# Side-chain replacements in a nanobody against a Streptomyces I36 peptidase inhibitor

The target is a Streptomyces protein of peptidase inhibitor family I36, and the sequence used may be one domain of it. The site is a patch of strands and adjoining loops, rich in aromatic side chains.

Target sequence: MRKRSLALTVLSAAFAGIAATAPSASAAGSSACPDGNFCLWPTFASYPTPVETPVLVTSGDWSGNVDGFVFQNTGSRAVDVEYTSYLDHGTTPVDGTVCVTRDKASRQFFYNPTTVHKVTWRADNTC

Starting nanobody (VHH, 123 residues): QVQLVESGGGLAQAGGSLRLSCAASGRTSSIRAMAWFRQPPGKEREFVAAGIWSSGFTYYADSVKGRFTISRDNAKNTVYLQMNSLKPEDTAVYYCAAFTGPRNGVVGELSYWGQGTQVTVSS

A model of the two together, with the target as the first chain:
Amino acid sequence: MRKRSLALTVLSAAFAGIAATAPSASAAGSSACPDGNFCLWPTFASYPTPVETPVLVTSGDWSGNVDGFVFQNTGSRAVDVEYTSYLDHGTTPVDGTVCVTRDKASRQFFYNPTTVHKVTWRADNTC
Amino acid sequence: QVQLVESGGGLAQAGGSLRLSCAASGRTSSIRAMAWFRQPPGKEREFVAAGIWSSGFTYYADSVKGRFTISRDNAKNTVYLQMNSLKPEDTAVYYCAAFTGPRNGVVGELSYWGQGTQVTVSS
Repeated sequence: MRKRSLALTVLSAAFAGIAATAPSASAAGSSACPDGNFCLWPTFASYPTPVETPVLVTSGDWSGNVDGFVFQNTGSRAVDVEYTSYLDHGTTPVDGTVCVTRDKASRQFFYNPTTVHKVTWRADNTC
Repeated sequence: QVQLVESGGGLAQAGGSLRLSCAASGRTSSIRAMAWFRQPPGKEREFVAAGIWSSGFTYYADSVKGRFTISRDNAKNTVYLQMNSLKPEDTAVYYCAAFTGPRNGVVGELSYWGQGTQVTVSS
């Protein structure tokens, strides 16, 4: 399998599928969000500059349950991120959705412990 | 706009204590969290501690847990970093940061930084 710097595949029947990708999951020791992805880091230690391996890296729609704190969208389109945050020292769940546009320069964060459930890419880079 | 003024840095001996203060002024109602970062000589800026307004959570880097305490004075929009059991490795410029953004546990939209205060810990 050949590695490429764009470690993502756009799933589309319309494409011939030459997208470079990826191996292994984030390379060991890599803390960056590869271009074209939504990334989530596990603790506040990755703000403002990531220093951990991301717990989620996705170039497409994703569903699951992953805990994380710091995030960034390096893709060309906005994402909707569905989450549950835990207030009151972890005893009060609050569900939400945040729309995140492309920003290669900076990261954002959840204030409270948060589980991300779904990432959905929008048609363009607008919220 | 938010302005941050740090104070309390200086020289300490190993095993000693210092207390840093950071007072926020300006549009402080938009602040969601305040934090301390540090930049050791020749190293990248790294996280130390954060306090979250909406929930009361505090977060600490592993290297300072049990030795440093972040606290706040709500009436003055001031955060403190009590630094106990200081080590030479704690030597750094310490920066206060304030983060603004939407409510509900989501997102600092803008960040504001103080000018930094030097902490030097001699053996």

Numbering runs sequentially along each chain, without an antibody scheme. All structures and outcomes here are computed predictions, and no affinity is measured.

In the starting model, the binder's framework meets target Phe44, Ala45, Tyr47 and Pro48. CDR2 reaches target Phe69, His89 and Asn112, while CDR3 lies against target Phe71, Tyr83, Val98 and Phe109. Each CDR also touches target Tyr111. Every mutant is compared with the parent sequence, meaning the best design so far.

## Phenylalanine 57 to serine, glycine 105 to leucine, valine 107 to isoleucine

This mutant is predicted to bind worse. Binder Phe57 rests against target His89, Gly90 and Pro113, whereas the short serine makes no lasting contact. Leu105 lies against target Tyr111 but lacks the glycine's backbone hydrogen bond to it, and Ile107 adds target Phe110. The losses probably outweigh the added packing, though the replacements cannot be judged separately.

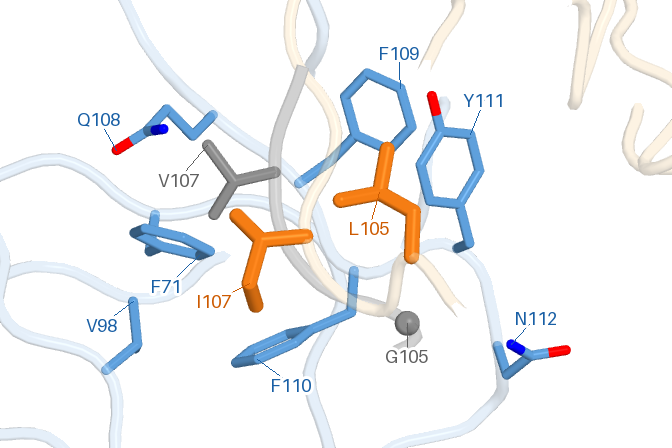
Valine 107 to isoleucine and glycine 105 to leucine, with old side chains in gray, new ones in orange and target residues, including Phe71, Phe110 and Tyr111, in blue. In every panel, a dashed line is a polar contact in that particular model; the text follows the consensus of the predictions, so the two can differ.

## Glycine 56 to glutamine, phenylalanine 57 to methionine, tyrosine 59 to isoleucine

The modelled interaction gets weaker. Binder Gln56 gains hydrogen bonding to target His89, and Met57 keeps target His89 and Pro113 but loses Gly90. Ile59 touches target Phe44 and Phe69, yet has no hydroxyl to reproduce the tyrosine's hydrogen bond to the target Tyr111 backbone. The new polar contacts apparently do not make up for what the aromatic residues provide.

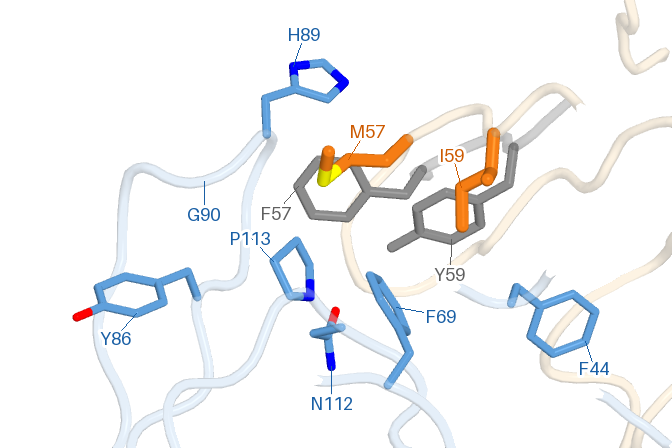
Phenylalanine 57 to methionine and tyrosine 59 to isoleucine, beside target Phe44, Phe69, His89 and Pro113.

## Valine 107 to isoleucine, glycine 108 to threonine

This pair is expected to help greatly, and the mutant becomes the parent sequence. Binder Gly108 only grazes the target. Thr108 instead hydrogen-bonds through its backbone to target Gln108, pairs backbone to backbone with Phe109, and bonds to that same backbone through its side chain. It also nestles against target Phe109 and Tyr111. Next door, Ile107 keeps target Phe71 and trades Val98 and Gln108 for Phe110.

Both new residues are beta-branched and favor an extended backbone, which may help CDR3 align with the target strand. Neither is tested alone, so the credit belongs to the pair.

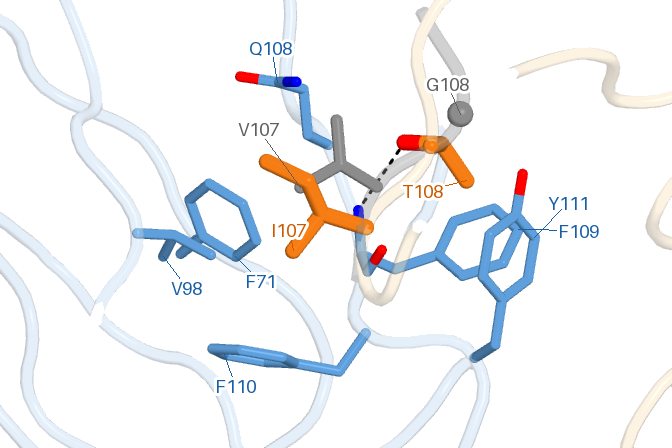
Valine 107 to isoleucine and glycine 108 to threonine, with target Phe71, Val98 and Gln108 through Tyr111.

## Arginine 32 to leucine, valine 106 to threonine

Against the new parent sequence, this mutant is predicted to bind worse. Binder Leu32 still touches target Tyr111, and Thr106 keeps the valine's contacts while adding a hydrogen bond to target Tyr83. Binder Phe99 and Thr100 also gain contact with target Tyr111, so the contacts do not explain the decline.

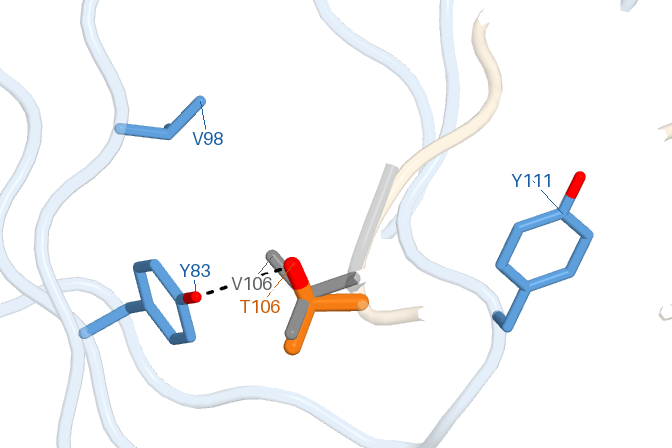
Valine 106 to threonine, among target Tyr83, Val98 and Tyr111.

## Isoleucine 52 to phenylalanine

This replacement is expected to hurt. Binder Ile52 touches target Tyr111, and the larger ring also reaches target Phe44, Phe69 and Phe109. However, the binder shifts, and its Ser55 and Phe57 both lose target Asn112. The ring seems to fit only by displacing the rest of CDR2.

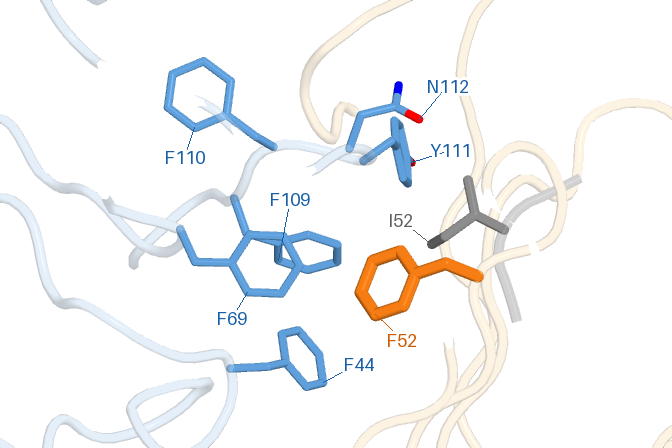
Isoleucine 52 to phenylalanine, with target Phe44, Phe69, Phe109, Tyr111 and Asn112.

## Tyrosine 59 to leucine

The modelled interaction gets much weaker. Leucine preserves the hydrophobic contact with target Phe44 and Phe69, but the hydrogen bond to the target Tyr111 backbone disappears. Binder Phe57 also loses target Asn112, while binder Phe37 gains target Phe44. This lone replacement suggests that hydrophobic contact is not enough here: tyrosine offers both a ring for the aromatic patch and a hydroxyl that reaches the backbone.

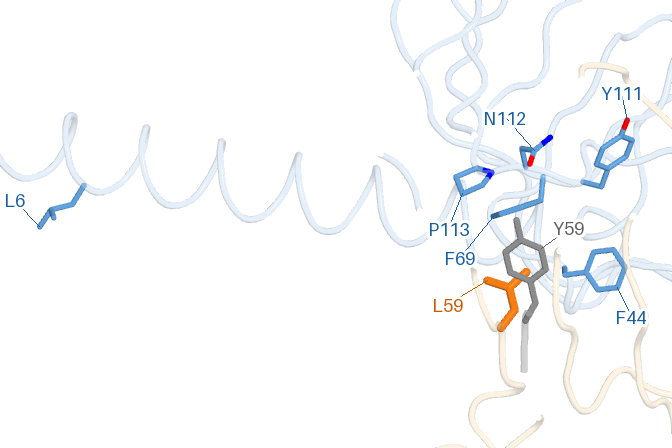
Tyrosine 59 to leucine, near target Phe44, Phe69 and Tyr111.

## Phenylalanine 57 to glutamine, tyrosine 59 to isoleucine, phenylalanine 99 to tryptophan

Together these replacements are expected to hurt badly. Binder Gln57 gives up target Leu87, His89, Asn112 and Pro113 and merely brushes Phe69. Ile59 again lacks the bond to the target backbone, while Trp99 meets target Tyr47 and Phe109 as phenylalanine does. The binder moves, and its Ser55 loses the hydrogen bond to target Asn112. The visible damage centers on CDR2, although a cost from tryptophan cannot be excluded.

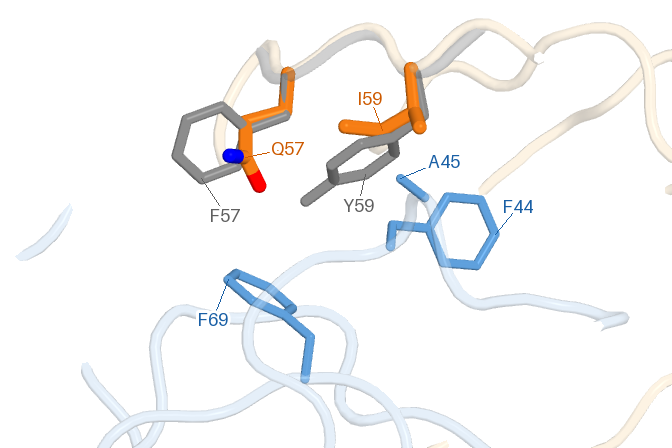
Phenylalanine 57 to glutamine and tyrosine 59 to isoleucine, with the old binder overlaid on the new pose beside target Phe44, Ala45 and Phe69.

## Isoleucine 52 to histidine, serine 55 to proline, threonine 108 to histidine

The mutant is predicted to bind far worse. Binder His52 keeps target Tyr111, and His108 retains the threonine's hydrogen bonding while adding target Tyr47. Pro55 touches target His89 but gives up the serine's bond to Asn112. That loss, a constrained CDR2 backbone, or the burial of polar histidines among aromatic rings could each contribute.

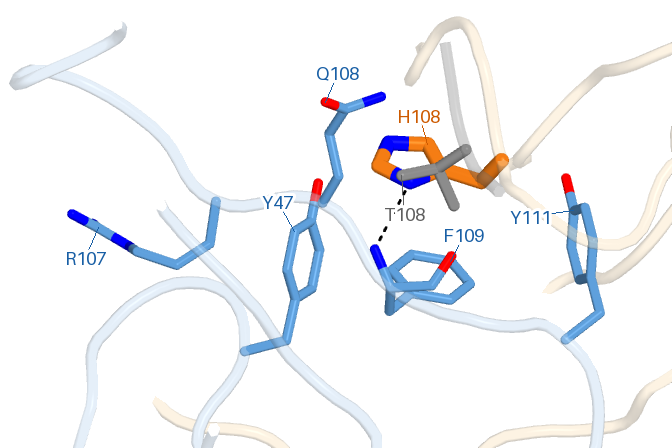
Threonine 108 to histidine, alongside target Tyr47, Gln108, Phe109 and Tyr111.

## Arginine 32 to histidine, phenylalanine 57 to isoleucine, threonine 100 to asparagine

The modelled interaction weakens sharply. Binder His32 stays on target Tyr111, and the Asn100 backbone gains a hydrogen bond to it, but Ile57 loses target Leu87 and Asn112. Binder Val106 and Thr108 also lose their backbone bonds to target Gln108, Phe109 and Tyr111. Loosened CDR3 pairing is a plausible cause, though it cannot be traced to one replacement.

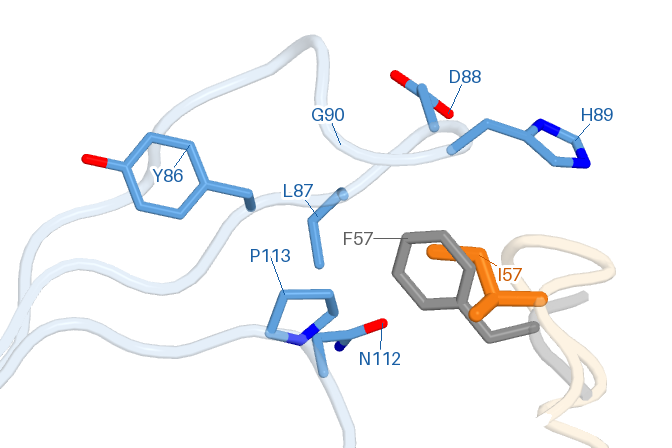
Phenylalanine 57 to isoleucine, with target Leu87, His89, Asn112 and Pro113.

## Arginine 32 to lysine, phenylalanine 99 to methionine, glycine 105 to arginine

This combination is expected to hurt greatly. Binder Lys32 remains against target Tyr111, which Arg105 only skims. Met99 keeps target Phe109 but loses Tyr47, suggesting that a ring spans these aromatics better than a flexible chain. Although binder Val106 gains target Phe110, binder Ala33 loses target Tyr111, and binder Ser55 and Phe57 lose target Asn112.

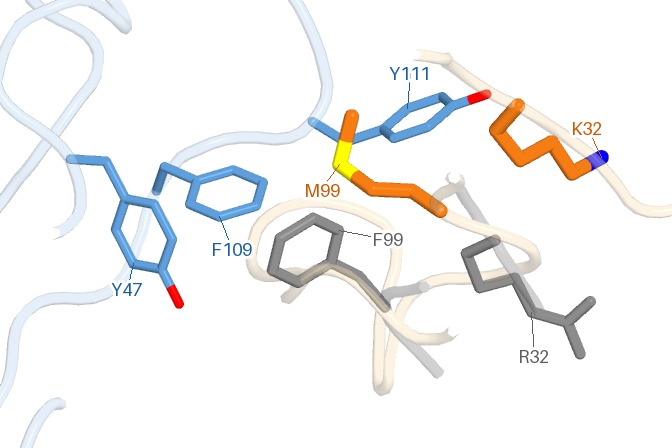
Phenylalanine 99 to methionine and arginine 32 to lysine, near target Tyr47, Phe109 and Tyr111.

## Glycine 101 to serine

The modelled interaction gets stronger, and Ser101 joins Ile107 and Thr108 in the parent sequence. Glycine has no persistent contact here, whereas serine both touches target Tyr111 and hydrogen-bonds to it. A small hydroxyl side chain appears to add a polar contact without disturbing its neighbors.

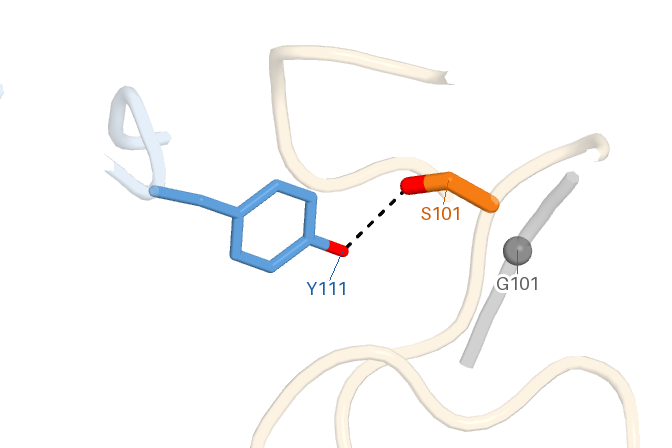
Glycine 101 to serine, beside target Tyr111.

## Serine 101 to leucine

This mutant is predicted to bind much worse. The leucine side chain cannot hydrogen-bond and, despite its size, hardly meets target Tyr111. A new contact between binder Phe47 and target Ala45 does not compensate. This supports the inference that the position needs a small polar group.

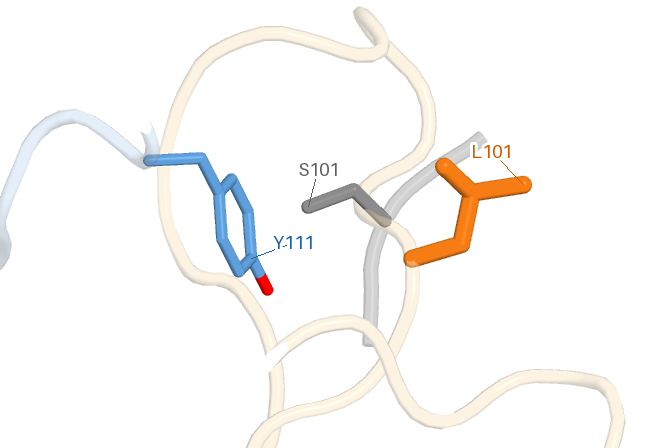
Serine 101 to leucine, beside target Tyr111.

## Alanine 33 to tryptophan, phenylalanine 57 to histidine

Here the modelled interaction gets far weaker. Binder Trp33 extends beyond target Tyr111 to Phe44, Phe69 and Phe109, but His57 keeps only a faint contact with target His89. Binder Ile52, Ser55 and Tyr59 lose target Tyr111, Asn112 and Phe44, respectively. The indole may crowd CDR2, and the more polar histidine may be a poor substitute for phenylalanine.

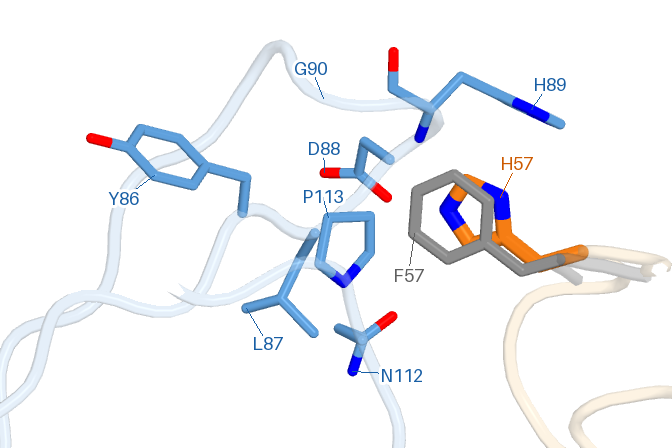
Phenylalanine 57 to histidine, with target His89, Asn112 and Pro113.

## Arginine 103 to proline, glycine 105 to leucine, valine 106 to proline

The mutant is predicted to bind better, and all three replacements enter the parent sequence. Binder Pro106 keeps target Tyr83 and the backbone bond with Tyr111, and adds target Val98. Binder Ile107 gains target Phe109. Pro103 stays clear of the target, and Leu105 only brushes target Val98 and Tyr111. The prolines may stiffen CDR3 in a suitable shape, but the individual contributions are unresolved.

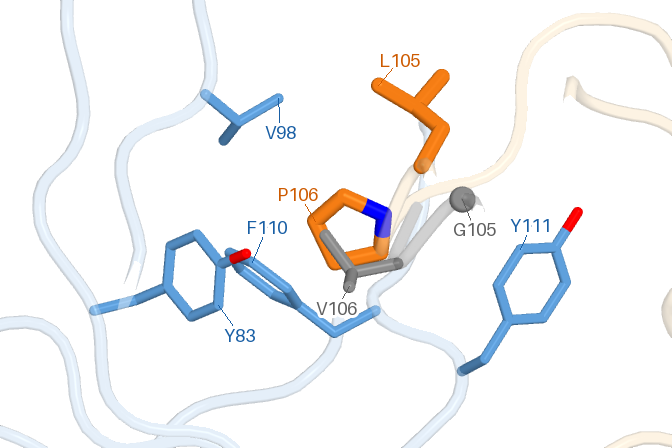
Valine 106 to proline and glycine 105 to leucine, among target Tyr83, Val98, Phe110 and Tyr111.

## Serine 101 to arginine

This replacement is expected to hurt severely. Arginine lies against target Tyr111 without the serine's hydrogen bond. Binder Tyr59 loses its bond to the Tyr111 backbone, and binder Phe57 and Pro106 lose target Asn112 and Val98, respectively. New hydrogen bonds from binder Ser54 and Thr100 do not offset this. As with leucine, a larger side chain seems poorly accommodated.

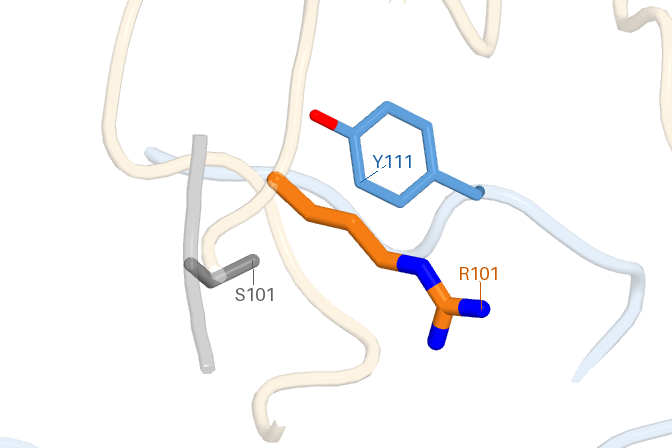
Serine 101 to arginine, beside target Tyr111.

## The resulting design

The best design carries Ser101, Pro103, Leu105, Pro106, Ile107 and Thr108, all in CDR3. It is predicted to bind far better than the start, and its interface is modelled with confidence.

Final sequence: QVQLVESGGGLAQAGGSLRLSCAASGRTSSIRAMAWFRQPPGKEREFVAAGIWSSGFTYYADSVKGRFTISRDNAKNTVYLQMNSLKPEDTAVYYCAAFTSPPNLPITELSYWGQGTQVTVSS

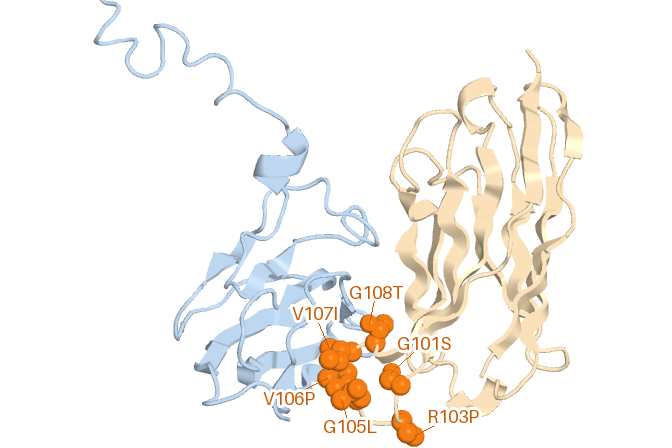
The whole final complex, with the target in pale blue, the binder in pale orange and side chains that differ from the start as orange spheres.

## What this target wants from a binder

The predictions favor a CDR3 that pairs with the target backbone around Phe109 and Tyr111 and covers the neighboring hydrophobic surface. That means a nonpolar residue at binder position 106, best seen as proline alongside Pro103 and Leu105, followed by the beta-branched Ile107 and Thr108. They also favor a small hydroxyl at binder position 101 to hydrogen-bond with target Tyr111.

Elsewhere, the favored binder keeps Tyr59 for its ring and hydroxyl, Phe57 against target His89 and Pro113, Ser55 bonded to target Asn112, and Phe99 against target Tyr47 and Phe109. Of these, only Tyr59 is tested alone.

The predictions argue against removing the CDR2 aromatics at positions 57 and 59, and against adding bulk at binder positions 52, 101 and possibly 33. Extra contacts bring no modelled benefit when they cost the existing CDR2 hydrogen bonds to target Tyr111 and Asn112.